The target is the ethyl tert-butyl ether degradation protein EthD from Clonostachys.

Target sequence: MATVTVIYPSGHKFDLDYYLNTHMPLVAREWGSAGLTGYEVVQFTEGGAYQIQAVLKWTSLDAWNKASKDVVLGDIPNFTTAPATLLTGEYKQAITL

Starting nanobody, numbered sequentially along the chain: EVQLVESGGGVVQPGGSLRLSCAASGFTFSKSYMYWYRQAAGIERELIASILSNGRTDYVDSVKGRFTISRDNSENTMYLQMNSLRAEDTGLYYCARIPKGRGLVTPSERESKDYWGQGTLVTVSS

Predicted complex (target, then binder):
């Protein structure tokens, strides 16, 4: 099980309403059958280097690597022009208390 | 072979202006998203301005109103007009390209010279 974390830099235009109401539903439709099992979006508190984070939960990094990306990546200019940072990783522990 | 060559850096007094250029070759410039980053000593490169293939622009808040990014697709050249320069604008300025098919993902410093120029130094000193 893996995550793909997408982080957007502070101080640049970001249309959060479009992101939540249009972009992320598109992501779910496009990648839901390809191995995406869930996602969360965080808006960071002010003052840091980043403003928005999306954590995409995948069955595996292989599934992420094989997924077609054209539809989702083509939608990005509709909410931001600033490039994101992508961080991929494997789950080591997740606990709900 | 892809090449990105920055020029126009130099030493300038606070309040002054500089115009940076990024000459591009070896790829379809008009279909690429183009960016200016800057790097002050001891910190990571900071995205400061962007211009997409359709001409849309954006800026980090700290340079809005002072810097203008532009492109000339017939000359395969991107520009950064920097006005009202401040000491905190001192740094190494890089141009970068992101091919449209790669999406809007920042290339790492480990990625090839195909995405980054060598940088041009801007020093703002009183």
């Amino acid at each position: 099980m893996a995550t793909v974390t997408v982080i957007y830099p502070s101080g640049h235009k970001f249309d959060l309403d479009y992101y939540l109401n249009t972009h992320m539903p598109l992501v779910a439709r496009e990648w839901g059958s390809a191995g995406l099992t869930g996602y969360e979006v965080v808006q960071f508190t002010e003052g840091g280097a980043y403003q928005i984070q999306a954590v995409l939960k995948w069955t595996s990094l292989d599934a992420w690597n094989k997924a077609s990306k054209d539809v989702v990546l083509g939608d990005i200019p509709n909410f931001t022009t600033a490039p994101a940072t992508l961080l991929t990783g494997e789950y080591k522990q997740a606990i709900t208390l | 072979e892809v090449q990105l060559v920055e020029s126009g850096g130099g030493v300038v007094q606070p309040g002054g202006s500089l115009r940076l250029s990024c000459a591009a070759s070896g790829f379809t410039f008009s279909k690429s998203y183009m960016y200016w980053y800057r790097q002050a000593a001891g910190i990571e490169r900071e995205l400061i301005a962007s211009i997409l293939s359709n001409g849309r622009t954006d800026y980090v808040d700290s340079v809005k109103g002072r810097f203008t990014i532009s492109r000339d697709n017939s000359e395969n050249t991107m520009y950064l007009q920097m006005n009202s320069l401040r000491a905190e604008d001192t740094g190494l300025y890089y141009c970068a390209r992101i091919p449209k098919g790669r999406g809007l993902v920042t290339p790492s410093e480990r990625e090839s010279k195909d995405y980054w120029g060598q940088g041009t130094l801007v020093t703002v000193s009183s």

All structures and outcomes here are computed predictions, and none has been confirmed by experiment.

Round 1 changes the binder's Leu52 to Phe, Leu104 to Arg and Thr106 to Ala, and the variant ranks lower. In the parent, Leu52 of CDR2 rests on target Pro77 and Thr81, while Leu104 and Thr106 of CDR3 hydrogen-bond to the backbone of target Ala84. The variant cannot be placed reliably, so which contacts suffer is unknown.

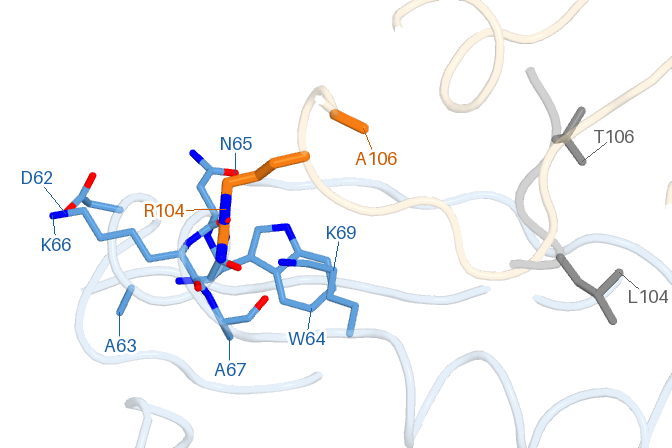
Leu104 to Arg and Thr106 to Ala overlaid on the parent's pose near target Trp64 and Lys69, with old side chains gray, new ones orange and target residues blue. The close-ups each come from a single predicted structure, whose polar contacts are dashed; the text follows the consensus of the predictions, so the two can differ.

Round 2 takes Tyr35 to Arg in CDR1, and predicted affinity decreases. The tyrosine lies against target Pro83. No dependable pose emerges for arginine, but a charged group is plausibly a poor partner for the nonpolar proline ring.

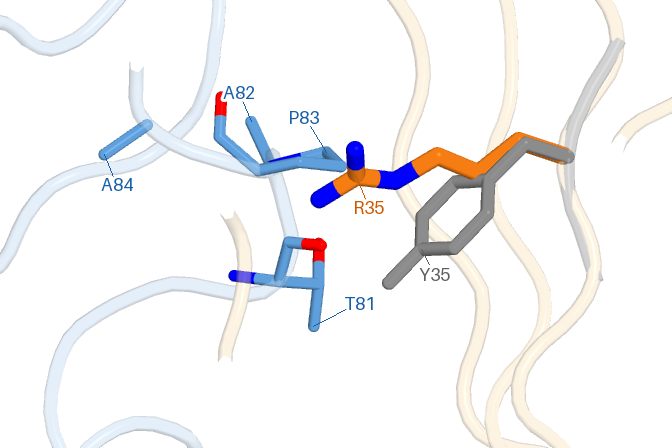
Tyr35 to Arg on the parent's pose, beside target Thr81 through Ala84.

Round 3 combines Arg56 to Leu, Asp58 to Ser and Gly101 to Met, and is predicted to bind worse. In the parent's CDR2, Arg56 hydrogen-bonds to the backbone of target Pro77, and Asp58 to target Thr81 and the Lys13 backbone. Leucine's side chain cannot form such bonds and serine may not reach, although the variant's placement is uncertain and no substitution is isolated.

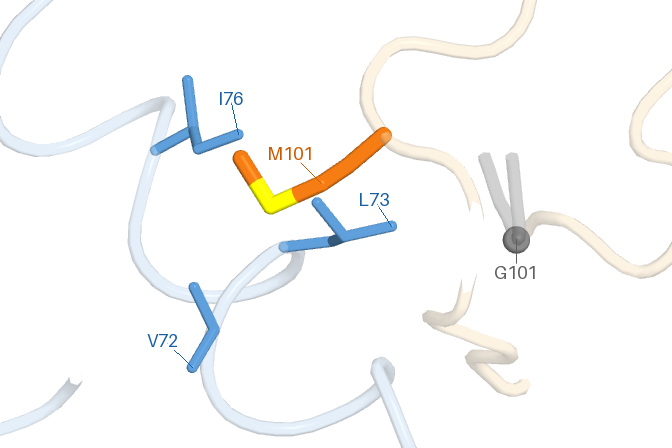
Gly101 to Met on the parent's pose, near target Val72, Leu73 and Ile76.

In round 4, Tyr59 to Gln, Ile98 to Leu and Val105 to Met leave the ranking about level, and the parent stays. Ile98 and Val105 of CDR3 meet target Pro83 and Leu86 respectively, while Tyr59 is peripheral. Keeping both CDR3 positions hydrophobic may account for the tolerance, but there is no trustworthy pose to check.

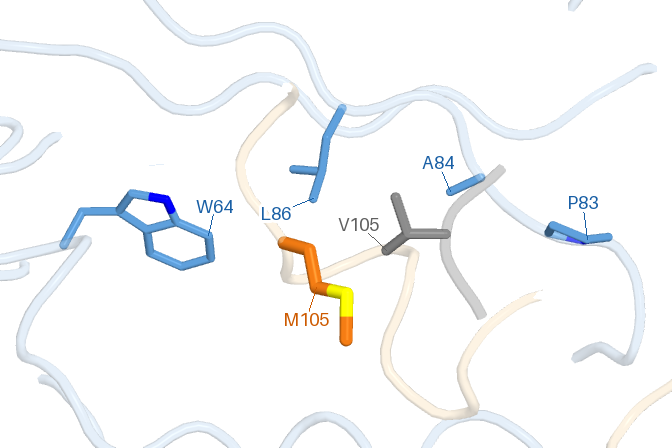
Val105 to Met on the parent's pose, near target Trp64, Pro83 and Leu86.

Round 5 brings Tyr35 to Lys, Leu52 to Val and Leu104 to Trp, giving what is expected to be a weaker binder. The geometry is unresolved. A charge beside target Pro83, a shorter reach toward target Pro77 and extra bulk near target Ile76 are all possible causes.

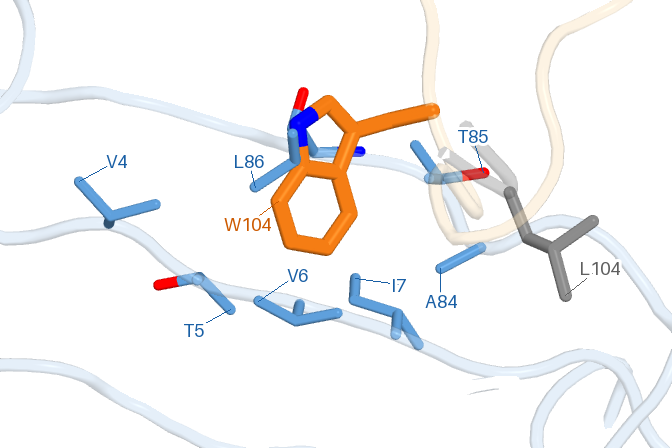
Leu104 to Trp on the parent's pose, near target Val6, Ala84 and Leu86.

Round 6 changes Tyr35 to Ile, which ranks higher and becomes the parent. Isoleucine keeps the contact with target Pro83, but the pose shifts. Binder Ser50 gains a hydrogen bond to the target Thr81 backbone and binder Asp58 gains one to target His12, while framework Leu47 leaves target Ala82. The benefit may come from this reseating around a smaller nonpolar side chain.

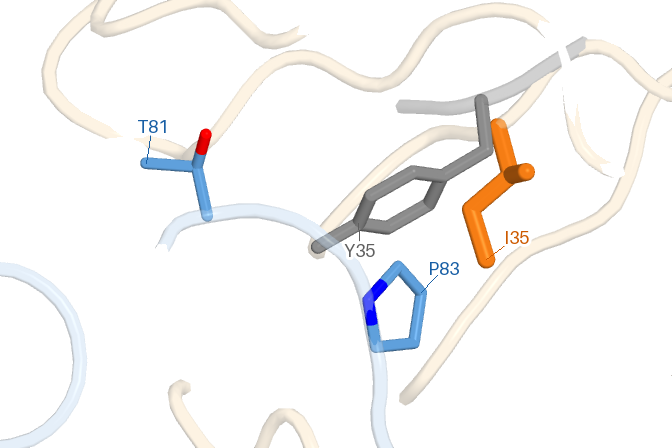
Tyr35 to Ile, with target Thr81 and Pro83.

With Tyr59 to Glu, Gly101 to Pro and Leu104 to Tyr in round 7, predicted affinity increases, and all three are carried forward. The parent's Leu104 lies against target Leu73, Ile76 and Leu86; tyrosine keeps both leucines and trades Ile76 for Ala84. Binder position 59 still only grazes the target, and 101 has no consistent contact. The aromatic ring may suit this hydrophobic patch, and proline may stiffen CDR3, but their contributions cannot be separated.

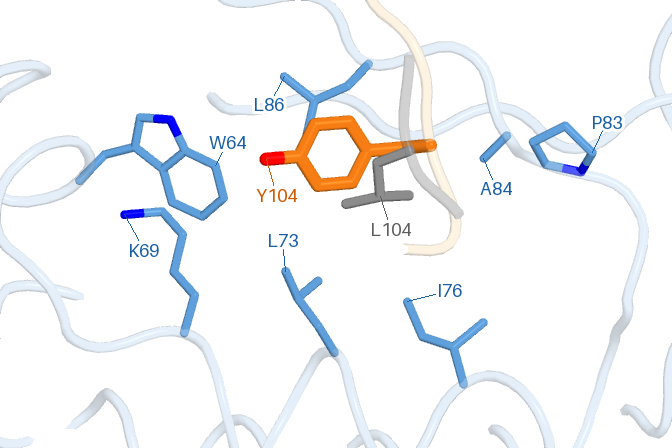
Leu104 to Tyr, among target Leu73, Ile76, Ala84 and Leu86.

Round 8 returns Ile35 to Tyr, and the design is predicted to bind far worse. Isoleucine sits on target Pro83, whereas the variant has no reliable pose. The direction agrees with round 6, suggesting that the larger ring is hard to accommodate in this parent.

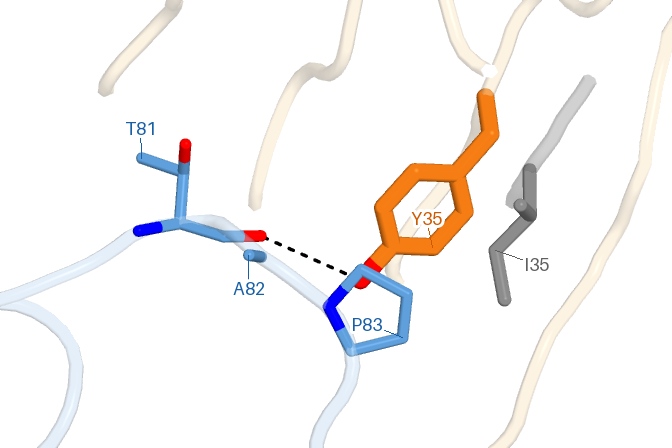
Ile35 to Tyr, with target Thr81, Ala82 and Pro83.

Round 9 joins Ile35 to Tyr with Ser53 to Thr and Arg56 to Lys, and is far inferior by the score. The parent's Arg56 touches and hydrogen-bonds to target Pro77, while Ser53 has no lasting partner. The new contacts are uncertain, but round 8 suggests that the tyrosine could suffice for the loss.

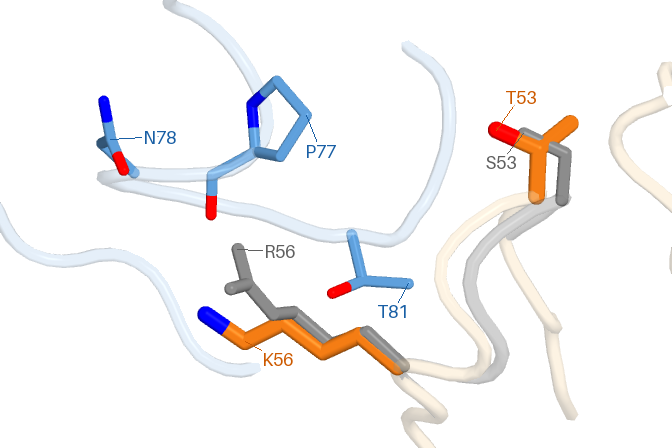
Arg56 to Lys and Ser53 to Thr on the parent's pose, with target Pro77, Asn78 and Thr81.

Round 10 takes Ile98 to Thr, and predicted affinity decreases sharply. Like Ile35, binder Ile98 presses on target Pro83. A smaller, polar side chain probably covers that ring less well, though the variant yields no credible pose.

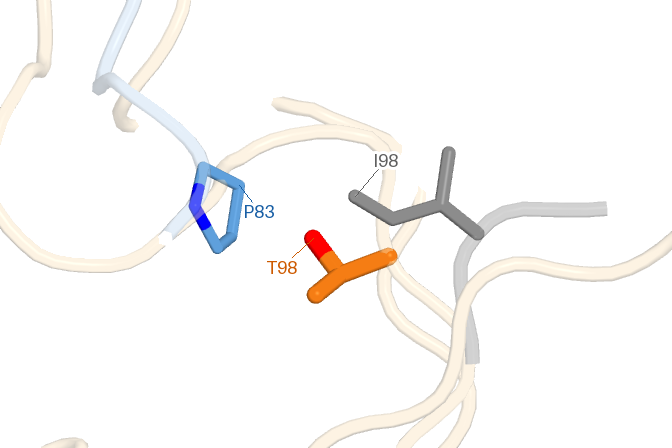
Ile98 to Thr on the parent's pose, beside target Pro83.

Round 11 tests Ser53 to Thr alone; predicted binding is essentially unchanged, and the parent stays. Neither side chain at this CDR2 position engages the target steadily, so the added methyl group seems to matter little.

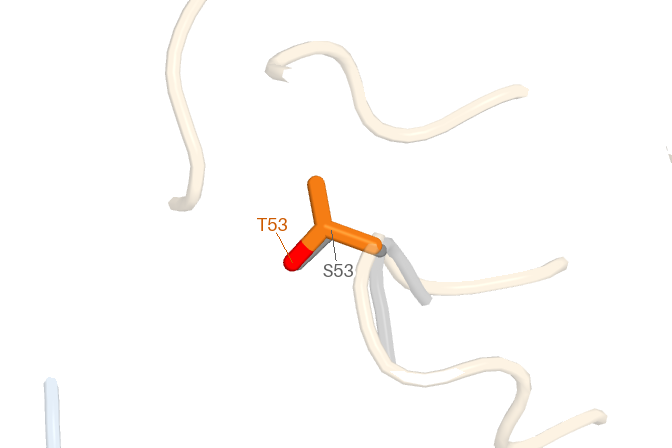
Ser53 to Thr, with no target residue close enough to draw.

In round 12, Gly103 to Leu ranks about the same and is not kept. This CDR3 position retains its backbone hydrogen bond with target Ala84, and leucine adds contacts with target Ile76, Pro77, Thr81 and Pro83. Binder Pro107 meanwhile loses target Thr85, which may offset the gain. More contact need not mean better predicted binding.

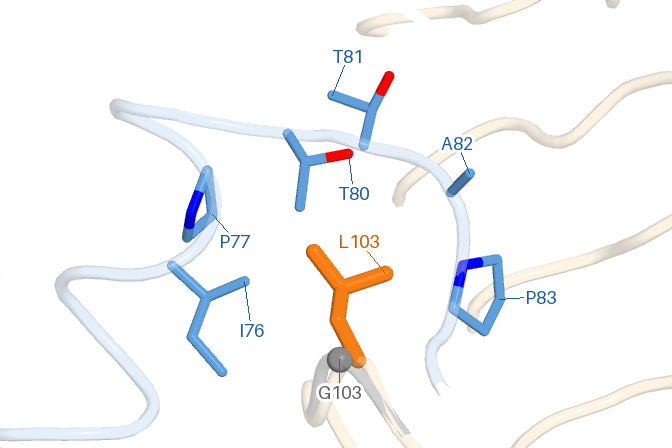
Gly103 to Leu, among target Ile76, Pro77, Thr81 and Pro83.

Round 13 combines Ile35 to Tyr, Arg56 to Lys and Lys100 to Glu. The variant is expected to be a much stronger binder and becomes the parent. Tyr35 rests on target Pro83, and Lys56 preserves the hydrogen bond to the target Pro77 backbone. Binder Leu47 gains packing against target His12 and Ala82, and binder Ser50 bonds to target Thr81, while binder Asp58 gives up contacts with target His12 and Thr81.

The first two substitutions also appeared in round 9, alongside one that was neutral alone. This points to Glu100 in CDR3, at least in this combination. Neither lysine nor glutamate there holds a target contact, so direct interactions do not explain the gain; the charge reversal may act through loop conformation or overall electrostatics.

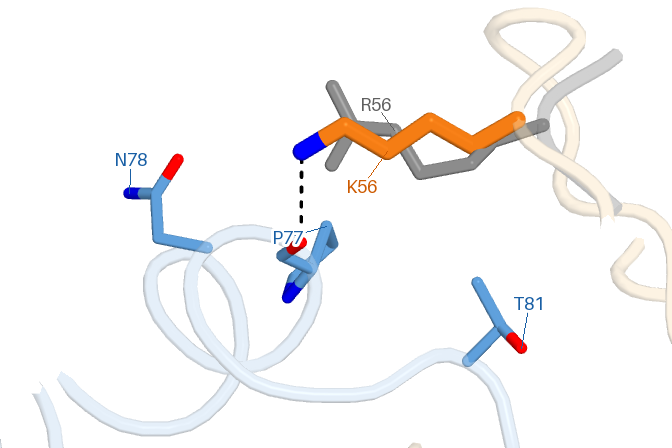
Arg56 to Lys, with target Pro77, Asn78 and Thr81.

Round 14 introduces Asp58 to Lys, Glu59 to Ser and Arg102 to Phe, and ranks far lower. The parent's Asp58 lies against target Lys13 and bonds to its backbone, while the other two positions only brush the target. Lysine would forfeit that acceptor and bring like charges together, a likely cause that remains unproven without a settled pose or a single substitution.

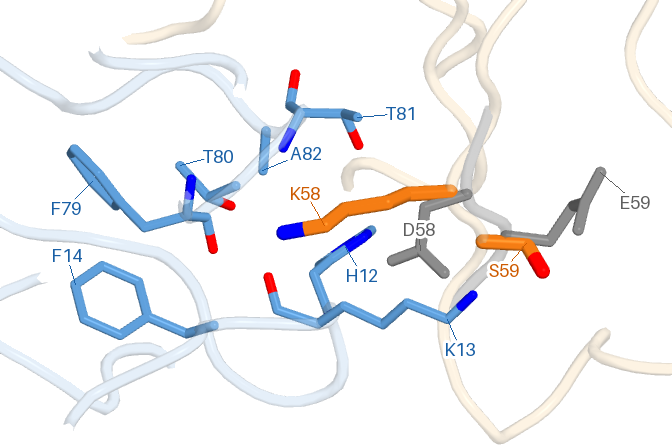
Asp58 to Lys and Glu59 to Ser on the parent's pose, near target His12, Lys13 and Thr81.

Round 15, with Lys56 to Asn, Tyr104 to Leu and Arg110 to Leu, is predicted to bind worse. The shorter Asn56 loses the hydrogen bond to target Pro77. Leu104 still meets target Leu73 and Leu86, exchanging Ala84 for Val6 and Ile76, and binder position 110 remains marginal. Either the lost bond or the lost ring could be responsible.

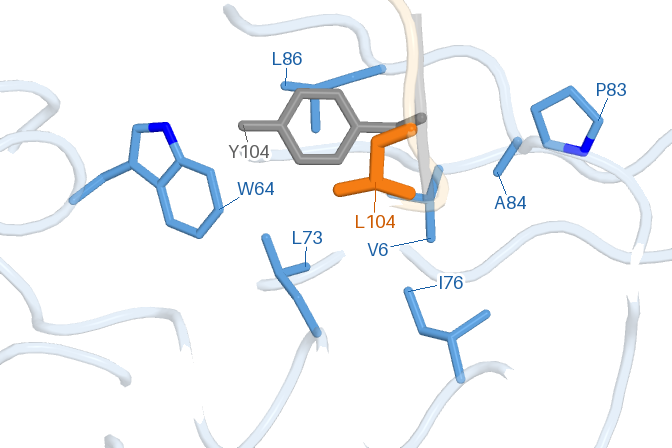
Tyr104 to Leu, among target Val6, Leu73, Ile76 and Leu86.

Round 16 makes Tyr104 to Leu, Val105 to Thr and Lys113 to Ser, and the result is inferior by the score. Binder position 104 keeps its partners, 105 keeps its backbone bonds to target Ala84 and Leu86, and 113 has no steady contact. The contacts thus leave the decline unexplained, although rounds 7 and 15 are also consistent with a preference for tyrosine at 104.

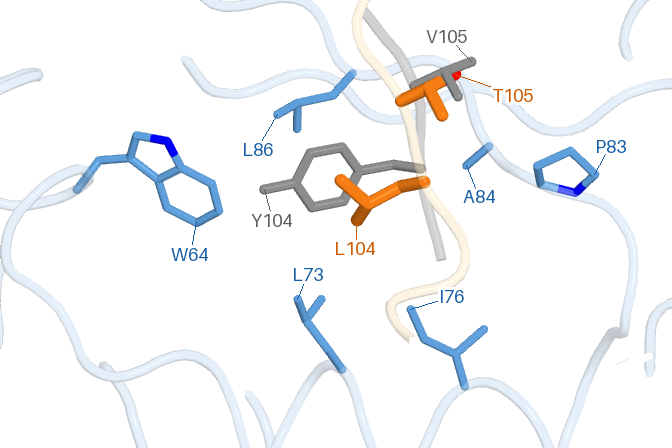
Tyr104 to Leu and Val105 to Thr, with target Leu73, Ala84 and Leu86.

The best design is that of round 13, which is predicted to bind far better than the start. It carries Arg56 to Lys, Tyr59 to Glu, Lys100 to Glu, Gly101 to Pro and Leu104 to Tyr, with position 35 back at tyrosine.

Final sequence: EVQLVESGGGVVQPGGSLRLSCAASGFTFSKSYMYWYRQAAGIERELIASILSNGKTDEVDSVKGRFTISRDNSENTMYLQMNSLRAEDTGLYYCARIPEPRGYVTPSERESKDYWGQGTLVTVSS

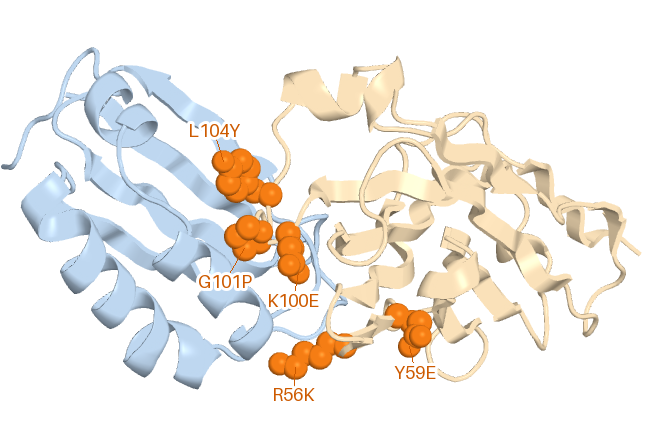
The final complex, with the target pale blue, the binder pale orange and side chains that differ from the start as orange spheres.

The predictions favor a binder that combines backbone recognition with nonpolar cover. In CDR3, Gly103 and Val105 pair with the target backbone at Ala84 and Leu86. Tyr104 covers target Leu73 and Leu86, flanked by the binder's Pro101 and Pro107. Target Pro83 is best met by large uncharged side chains: Leu47, isoleucine or perhaps leucine at 98, and tyrosine or isoleucine at 35, depending on the surrounding sequence. Framework Val60 and Asp61 hold the target loop around Gly11.

In CDR2, the favored arrangement has Ser50 and Leu52 against target Thr81, a long hydrogen-bond donor at 56 for the target Pro77 backbone, and aspartate at 58 for target Lys13. Glutamate at binder position 100 appears helpful despite lacking a partner. The predictions argue against positive charge at 35 and threonine at 98 and, on the weaker evidence of combined substitutions, against lysine at 58, shorter side chains at 56 and a return to leucine at 104.